# Fitting an antibody to a charged helix and its neighbouring strand

A protein surface rich in charged side chains poses an awkward chemical problem. Water already solvates those groups well, so a binder has to replace the hydrogen bonds it displaces while finding enough nonpolar surface to pack against. The site here mixed acidic and basic residues on and around a helix with a small, less polar patch on a nearby strand.

The target was an N-acetyltransferase domain-containing protein from Actinomycetota, and the binder was an antibody Fv with a heavy chain (HC) and a light chain (LC). Every structure and outcome described here was computed, and none was measured.

Target sequence: MLTLRSTYLTGIFLENARTARVEDSNELEKLASKANEEMIQKRGGPTLDLLNPYYGDLPLMFSEAFESEDSEVVVGTIDEVIVGFGIAEIYELQDGAPHASIRSLYVEEEARSVGVGEVMMGALLDWAAERKAMAIDAVALPGDRQTKNFYETHGLVARAITVQRNLH

Starting design: VH: EVKLVESGGGLVKPGGSLKLSCAASGFTFDDYAMSWVRQSPEKRLEWVAEVTRRKGVTYYPDTVTGRFTISRDNAKNILYLEMSSLRSEDTAMYYCTRISIMINYTLALDYWGQGTLVTVSA VL: DILLTQSPASLSASVGETVTITCRASENIGSNLAWYQQKQGKSPQLLVYNANNLYEGVPSRFSGSGSDTQFSLKINTLQPEDFGTYYCQHHTYDSWTFGGGTKLEIK

Folding the sequences together gives this model.
């Protein structure tokens, strides 16, 4: 049985994921800016944005990710055009066990629903497995049901819920 | 199809050094982490080195840490194992292996070379 | 470090028999166990991964089972090419561990 993808009689859109290269930096920065704009509109998003150690400095975020042995940046493509990105990092628990954390996973709105998110998630999971991660985690903001459902499809389940109240 | 061919084994005195090579073909070498596994004369299998496909992150057991160095040349499709301060207990058949990611994101050694014999003897 | 204990260490059987080889882990390893076959004079070959998944091209007379600390490899209707040594294997973030092997000999 042929794999089902978005296809047209005269062409096939080929979704793919690959490791990002330094030459991708301009496109990555554009996508990350778009991802941040979407994130800050969601409940909890403004605080999550300000918790980012690279707040306000996307070029530094990517340059350090490219150099770190404990970071992976992937791009998602359709017909070799970059339409999404993902970032994961390795961290260690106090017993030395490595875990992976997805810091970002974003696909341009116009490119959603054609499997780009799936291939990027697969690439990040493969990287985490290669690095011996015992678990992979991510953050889904409340009310972002699409992101939550996407992670649940890949077997991620809630482990903790952050709750917050304003104090002036 | 997939082929892993080791070379560079031989007889060496204790304290000596040796460099093993593994020529890979039939697959995209850059897409796989690679490993060395040795088999003692008593037929026990022991993992001795691993290198990731990108950024060259390496892993070693305590038995060889500081004495063995794994490296890869992705342009030539060659995996290396540099061994120094060799001891008699390092005598073994050394296999080059490919690491594949399996269901549930577990790892397995899905292809093994034919091995190259290293003998450490006075 | 996790220890893998295989039993029996050696087993004699005739063509056509059904045999079972066991592997016990010193602690709970879930389903993260693989089986390898090494024929005389050859390198090991992957048979089973993740406890019960048959690797591509492996005959269906082989099956793996078990979880947690107790694992088995079953070989139905032994064929002449099945004689050799069988190894179980587990990996963690810092090591790959093999069992001591089970030698399957023709009776």
């Amino acid at each position: 049985m042929l794999t089902l993808r978005s296809t047209y009689l005269t062409g096939i859109f080929l979704e793919n994921a690959r490791t990002a290269r330094v030459e991708d930096s301009n496109e990555l920065e554009k996508l990350a800016s778009k991802a941040n704009e979407e994130m800050i509109q969601k409940r909890g998003g403004p605080t999550l944005d300000l918790l980012n150690p690279y707040y306000g400095d996307l070029p530094l975020m990517f340059s350090e990710a490219f150099e770190s042995e404990d970071s992976e940046v992937v791009v998602g493509t359709i017909d070799e055009v970059i339409v999404g990105f993902g970032i994961a990092e390795i961290y260690e628990l106090q017993d030395g066990a490595p875990h992976a954390s997805i810091r970002s996973l974003y696909v341009e709105e116009e490119a959603r629903s054609v499997g780009v998110g799936e291939v990027m998630m697969g690439a990040l999971l493969d990287w985490a497995a290669e690095r011996k991660a015992m678990a992979i985690d991510a953050v889904a903001l409340p009310g972002d049901r699409q992101t939550k459902n996407f992670y649940e499809t890949h077997g991620l389940v809630a482990r903790a819920i952050t709750v917050q109240r304003n104090l002036h | 199809e997939v082929k892993l061919v080791e070379s560079g084994g031989g007889l060496v005195k204790p304290g000596g050094s040796l460099k093993l090579s593994c020529a890979a073909s039939g697959f995209t070498f850059d897409d796989y982490a690679m490993s060395w596994v040795r088999q003692s004369p008593e037929k026990r299998l022991e993992w001795v080195a691993e290198v990731t496909r990108r950024k060259g992150v390496t892993y070693y057991p305590d038995t060889v840490t500081g004495r063995f160095t794994i490296s890869r040349d992705n342009a030539k499709n060659i995996l290396y194992l540099e061994m120094s301060s060799l001891r008699s207990e390092d005598t073994a058949m050394y296999y080059c292996t490919r690491i594949s990611i399996m269901i549930n994101y577990t790892l397995a050694l899905d292809y093994w070379g034919q091995g190259t014999l290293v003998t450490v003897s006075a | 470090d996790i220890l893998l204990t295989q039993s029996p260490a050696s087993l004699s059987a005739s063509v056509g028999e059904t045999v079972t080889i066991t592997c016990r882990a010193s602690e709970n390893i879930g389903s993260n166990l693989a089986w390898y076959q090494q024929k005389q004079g050859k390198s090991p070959q992957l048979l089973v991964y993740n406890a019960n998944n048959l690797y591509e091209g492996v005959p269906s007379r082989f099956s793996g089972s078990g979880s947690d600390t107790q694992f088995s490899l079953k070989i139905n209707t032994l064929q002449p090419e099945d004689f050799g040594t069988y190894y179980c294997q587990h990996h963690t973030y810092d090591s790959w561990t093999f069992g001591g092997g089970t030698k399957l000999e023709i009776k």

Numbering runs sequentially along each chain. Binder residues carry an HC or LC label, and residues without one belong to the target.

In the starting model, CDR-H2 faced E130, R131 and the region from A65 to E72, with HC E50 forming a salt bridge to K132. CDR-H3 lay against L125, D126, A129 and K132, while CDR-L3 covered G96, A97, P98 and M134. Each step was built on and compared with the reference, meaning the best design up to that point.

## The strand patch and the CDR-H2 contacts

Step 1 changed Y to W at LC position 93, in CDR-L3, and predicted affinity stayed about the same. Tyrosine had packed on G96, A97, P98 and M134. Tryptophan covered that patch and also reached K132, but the extra reach brought no evident benefit, so tyrosine stayed.

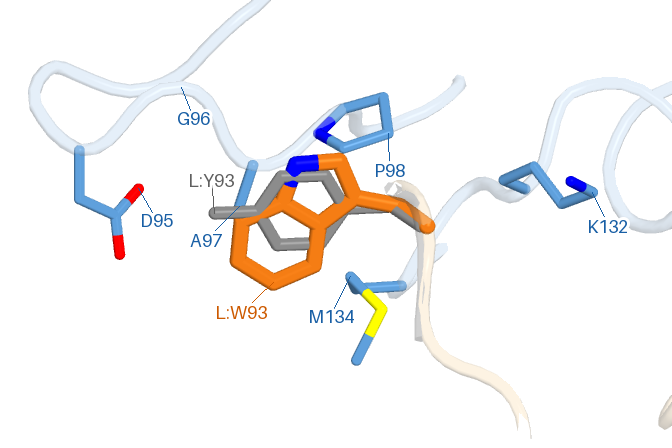
LC Y to W at position 93, with the old side chain in gray, the new one in orange, and target residues including G96, P98 and M134 in blue. Only one of the repeated predictions is pictured each time, with dashes for its possible hydrogen bonds; the text follows the consensus of the predictions, so the two can differ.

Step 2 combined T to Q at HC position 52, T to D at LC position 92 and Y to F at LC position 93. The modelled interface deteriorated sharply. HC Q52 added a hydrogen bond to the E130 backbone, LC D92 only grazed K132 as threonine had, and LC F93 traded M134 for K132. Nearby, HC V57 and HC Y59 both lost hold of R131. The longer glutamine may have displaced its loop, though no single substitution could be blamed.

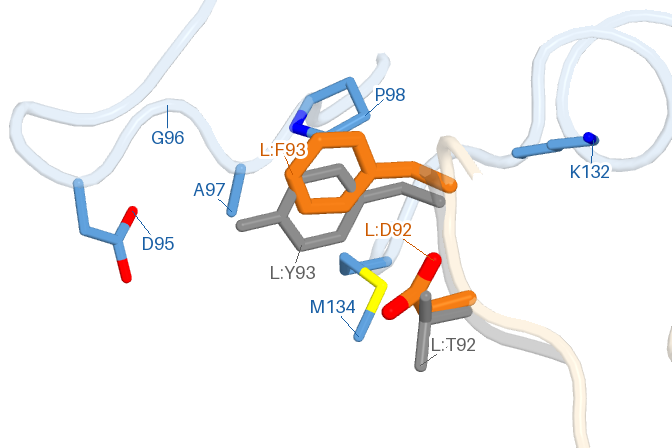
LC Y to F at position 93 and T to D at position 92, shown with G96, P98, K132 and M134.

In step 3, the HC received K to R at position 55, Y to H at position 59 and Y to L at position 105, and predicted affinity decreased. HC K55 had donated hydrogen bonds to the backbone of A65, F66, S68 and S71. Arginine retained those to F66 and S68, perhaps because its flat guanidinium fitted the carbonyl cluster less well than a compact ammonium group. HC H59 lacked the tyrosine's bond to R131, HC L105 kept L125 but lost A129, and HC R54 let go of T19. Any of these losses could have mattered.

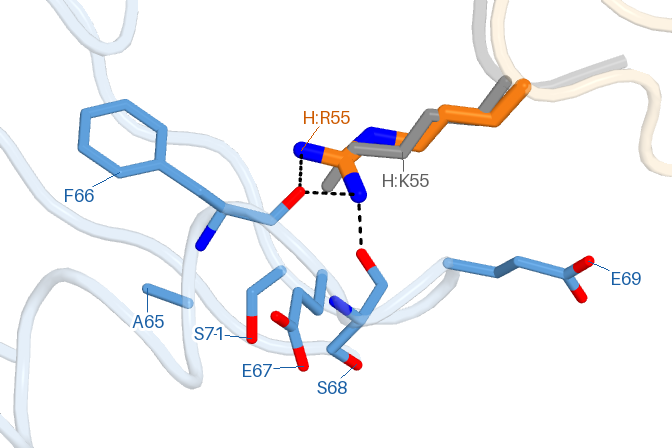
HC K to R at position 55, beside A65, F66, S68, E69 and S71.

## Around E130 and K132

Step 4 paired T to I at HC position 52 with L to N at HC position 107 and was predicted to weaken binding greatly. The original residues had packed on E130 and K132, respectively. The variant could not be placed reliably on the target, so its contacts offered no explanation. Extra bulk near E130 and a loss of nonpolar packing on the lysine were both plausible causes.

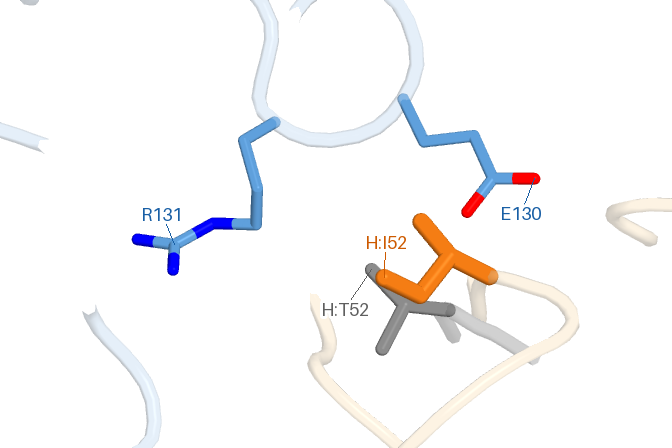
HC T to I at position 52, shown with E130 and R131.

Step 5 introduced A to L at HC position 33, in CDR-H1, and T to S at LC position 92. The modelled interface improved, and this design became the reference. Alanine had scarcely reached E130, whereas leucine packed against it. Glutamate has methylene groups behind its charged tip, and these can accept a nonpolar neighbour. LC position 92 remained at the fringe of K132, making the leucine the likelier contributor, although it was never tested alone.

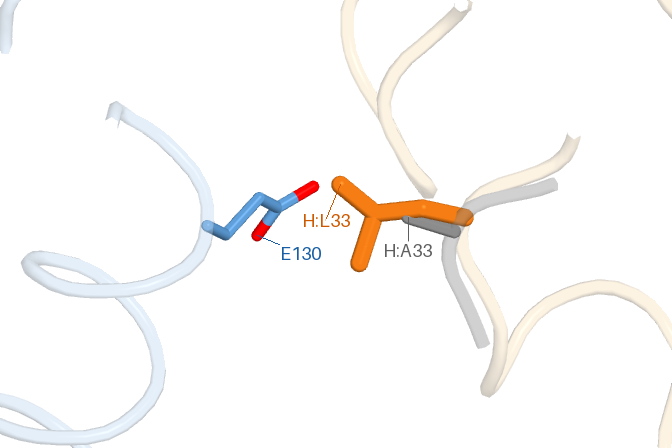
HC A to L at position 33, next to E130.

Step 6 changed H to V at LC position 91, and predicted affinity increased. Histidine had made no consistent target contact, and valine only brushed K132. So faint a contact hardly explained the gain, which may instead have come from how the smaller side chain supported CDR-L3. The valine was carried forward.

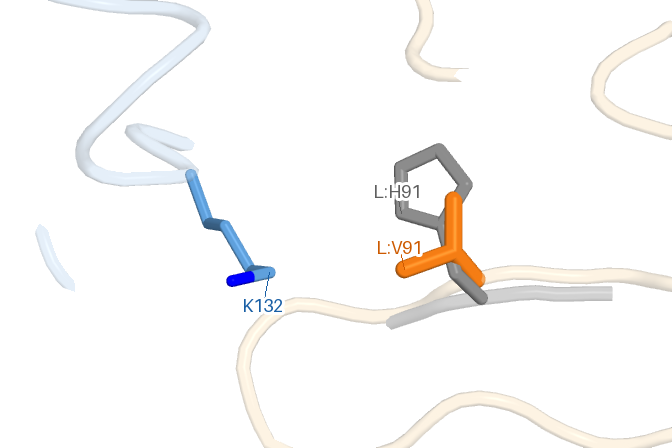
LC H to V at position 91, near K132.

## CDR-L3 and CDR-H3

Step 7 tried Y to W at LC position 93 on this new reference, and the two designs were about level by the score. Both rings packed on G96, A97, P98 and M134, suggesting that the patch accepted either. Tyrosine again stayed.

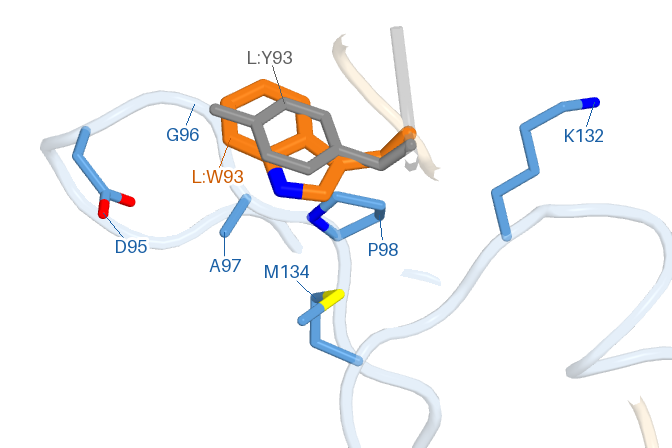
LC Y to W at position 93, against G96, A97, P98 and M134.

Step 8 made two substitutions in CDR-H3, Y to L at HC position 105 and L to F at HC position 107. The result was inferior by the score. In the reference, HC Y105 lay on L125 and D126, and its replacement lay on L125 and A129. HC F107 settled on A129, giving up the leucine's contact with K132. HC I101 gained packing on A129 and E130 and HC K55 a bond to the F66 backbone, while LC Y93 lost G96. Additional packing on the helix apparently did not make up for what was surrendered.

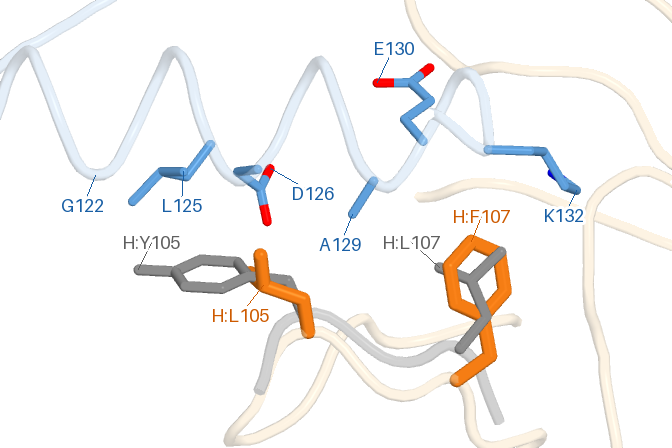
HC Y to L at position 105 and L to F at position 107, shown with L125, D126, A129 and K132.

Step 9 brought together V to W at HC position 57, S to Y at LC position 92 and Y to E at LC position 93. Predicted affinity decreased steeply, and no dependable bound arrangement emerged. HC V57 had sat against E69 and R131, where tryptophan might have been too large. LC position 92 also grew considerably, and glutamate put a charge where a ring had covered the strand patch. These possibilities could not be separated.

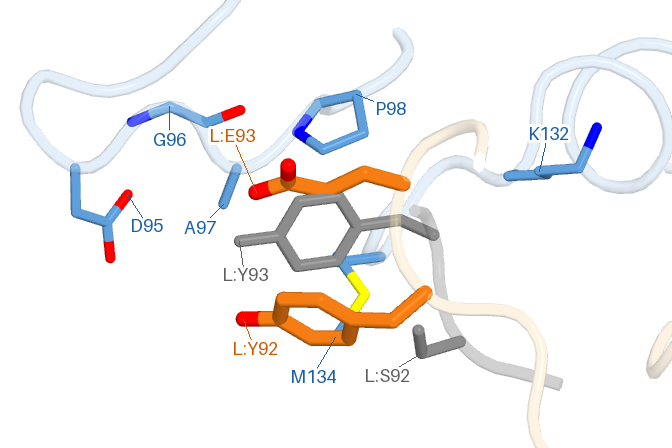
LC Y to E at position 93 and S to Y at position 92, shown with G96, P98, K132 and M134.

## The charged helix and the patch beside it

Step 10 changed only R to N at HC position 53, which was predicted to weaken binding. Arginine had engaged E130 through a salt bridge, packing and a backbone hydrogen bond. The short, neutral asparagine made only glancing contact. Neighbouring HC R54 picked up salt bridges to E72 and E130 and packed on W127, yet this did not compensate. Both length and charge probably counted at HC position 53.

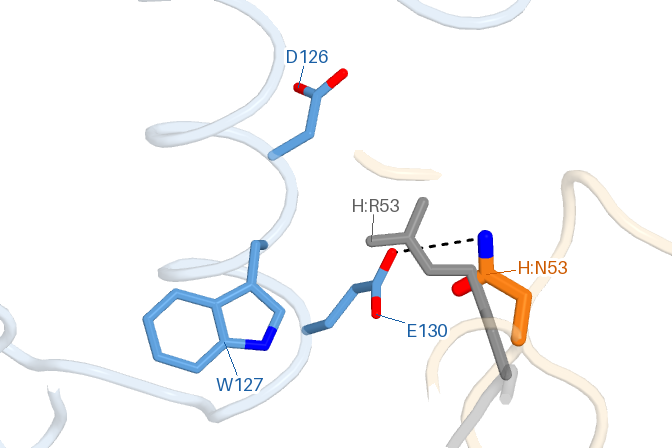
HC R to N at position 53, beside D126, W127 and E130.

With step 11 came Y to F at HC position 59, V to I at LC position 91 and Y to V at LC position 93. The modelled interface deteriorated markedly. Without a hydroxyl, HC F59 could not hydrogen-bond to R131. LC V93 touched P98 and K132 but left G96, A97 and M134, while LC I91 remained peripheral. The lost bond and reduced coverage were the likeliest causes, despite new contacts from HC R54 to T19 and HC Y105 to A129.

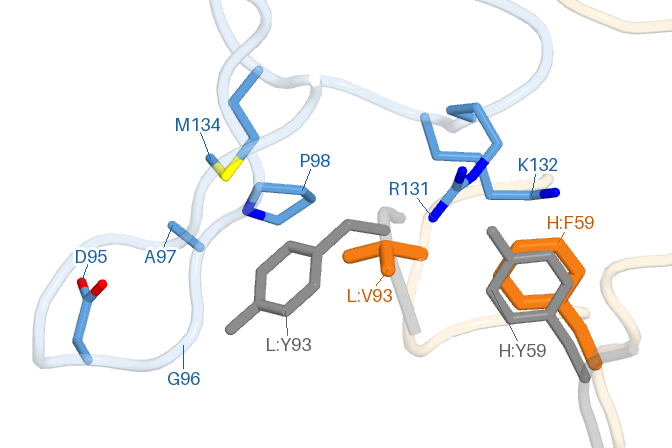
LC Y to V at position 93 and HC Y to F at position 59, shown with P98, R131, K132 and M134.

Step 12 changed L to R at HC position 107 and Y to R at LC position 93, giving a design far inferior by the score. Its position on the target was too uncertain to read contacts from. Leucine had packed on K132 and tyrosine on the adjacent patch, so the added positive charges may have been repelled by that lysine or been costly to bury.

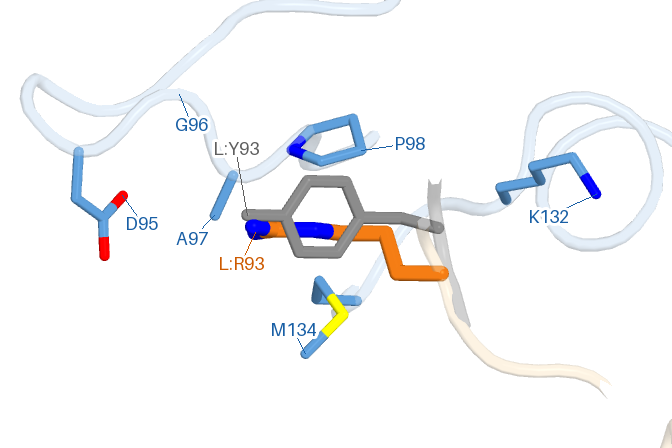
LC Y to R at position 93, shown with G96, P98, K132 and M134.

Step 13 combined R to Y at HC position 53 with Y to F at LC position 93, and predicted affinity decreased. LC F93 preserved the tyrosine's contacts. HC Y53 kept the packing and backbone bond at E130 but could not form the salt bridge, and new HC R54 contacts with T19 and E72 did not rescue the design. Together with step 10, this suggested that the charge on HC R53 mattered.

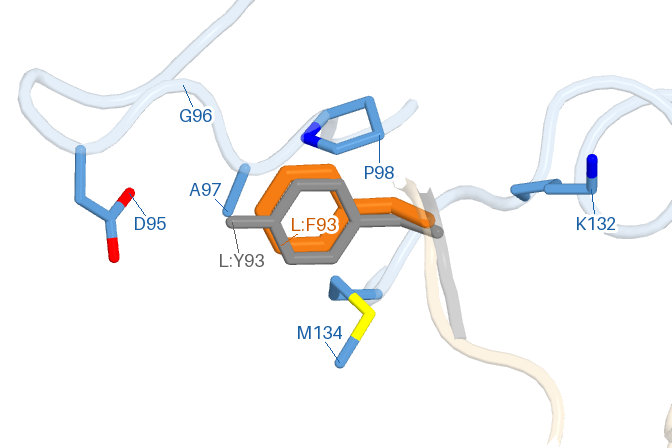
LC Y to F at position 93, against G96, A97, P98 and M134.

## The loop margins and CDR-H2

Step 14 introduced T to P at HC position 28, Y to W at LC position 93 and D to K at LC position 94. The combination was predicted to strengthen binding and became the reference. LC W93 covered the same patch as tyrosine, and neither of the other positions held a lasting target contact before or after, so contacts did not explain the gain. Since tryptophan alone had twice been neutral, its companions may have contributed. Proline could have stiffened CDR-H1, and lysine could have suited a target that is acidic overall.

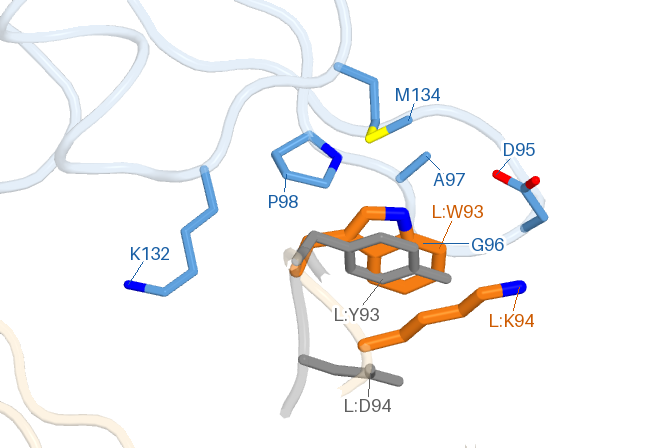
LC Y to W at position 93 and D to K at position 94, shown with D95, G96, P98 and M134.

Step 15 changed T to N at HC position 52 and R to Q at HC position 53, and the modelled interface deteriorated. HC N52 gave up packing on E130 and only skimmed R131. HC Q53 hydrogen-bonded to E130 but lacked arginine's salt bridge and packing. HC R54 gained contacts with E72 and W127, while HC Y105 lost D126. A looser grip on E130 again seemed the likeliest explanation.

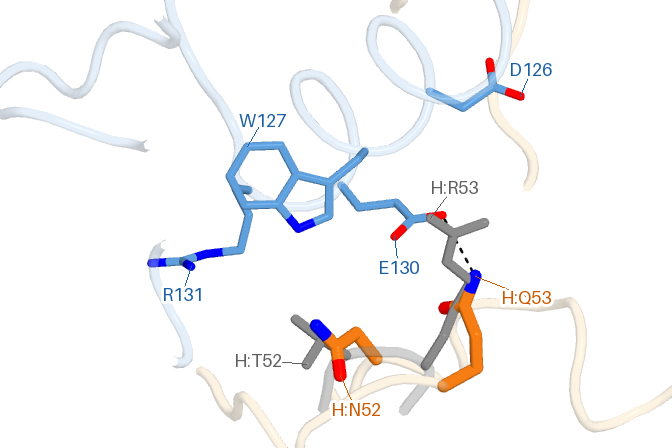
HC R to Q at position 53 and T to N at position 52, shown with D126, W127, E130 and R131.

## What this target wants

The best design was the one from step 14. It carried HC P28 and L33 along with LC V91, S92, W93 and K94. It was far superior to the start by the score, and its interface was predicted with confidence.

Final design: VH: EVKLVESGGGLVKPGGSLKLSCAASGFPFDDYLMSWVRQSPEKRLEWVAEVTRRKGVTYYPDTVTGRFTISRDNAKNILYLEMSSLRSEDTAMYYCTRISIMINYTLALDYWGQGTLVTVSA VL: DILLTQSPASLSASVGETVTITCRASENIGSNLAWYQQKQGKSPQLLVYNANNLYEGVPSRFSGSGSDTQFSLKINTLQPEDFGTYYCQHVSWKSWTFGGGTKLEIK

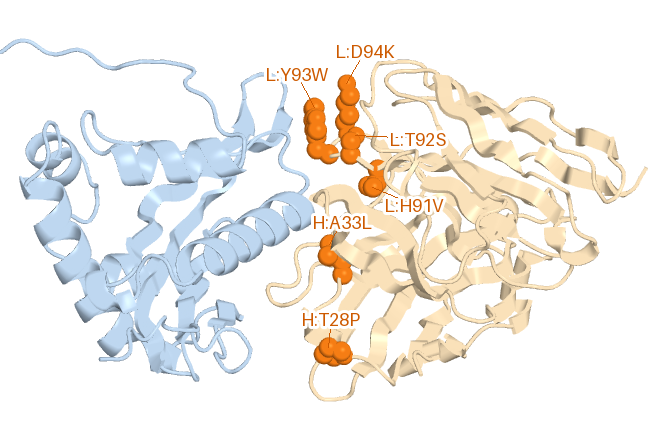
The whole final complex, with the target in pale blue, the binder in pale orange and the side chains that differ from the start as orange spheres.

The predictions favored surrounding E130 with a positive charge from HC R53 and nonpolar packing from HC L33 and the small HC T52. Every design that replaced HC R53 or HC T52 fell behind, although only the arginine was changed in isolation.

Around the rest of the site, they favored keeping lysine at HC position 55 for the backbone carbonyls, and HC V57 and the hydroxyl of HC Y59 for R131. HC Y105 lay along L125 and D126. K132 was paired with HC E50 and flanked by HC L107 and LC W96, with a small valine preferred over histidine at LC position 91. The strand patch suited a broad aromatic ring at LC position 93, with tyrosine and tryptophan about equal.

The clearest thing to avoid was losing the salt bridge from HC R53 to E130. More tentatively, because these substitutions came in groups, the predictions argued against charged or small residues at LC position 93, polar ones at HC position 107, and extra bulk at HC positions 52 and 57.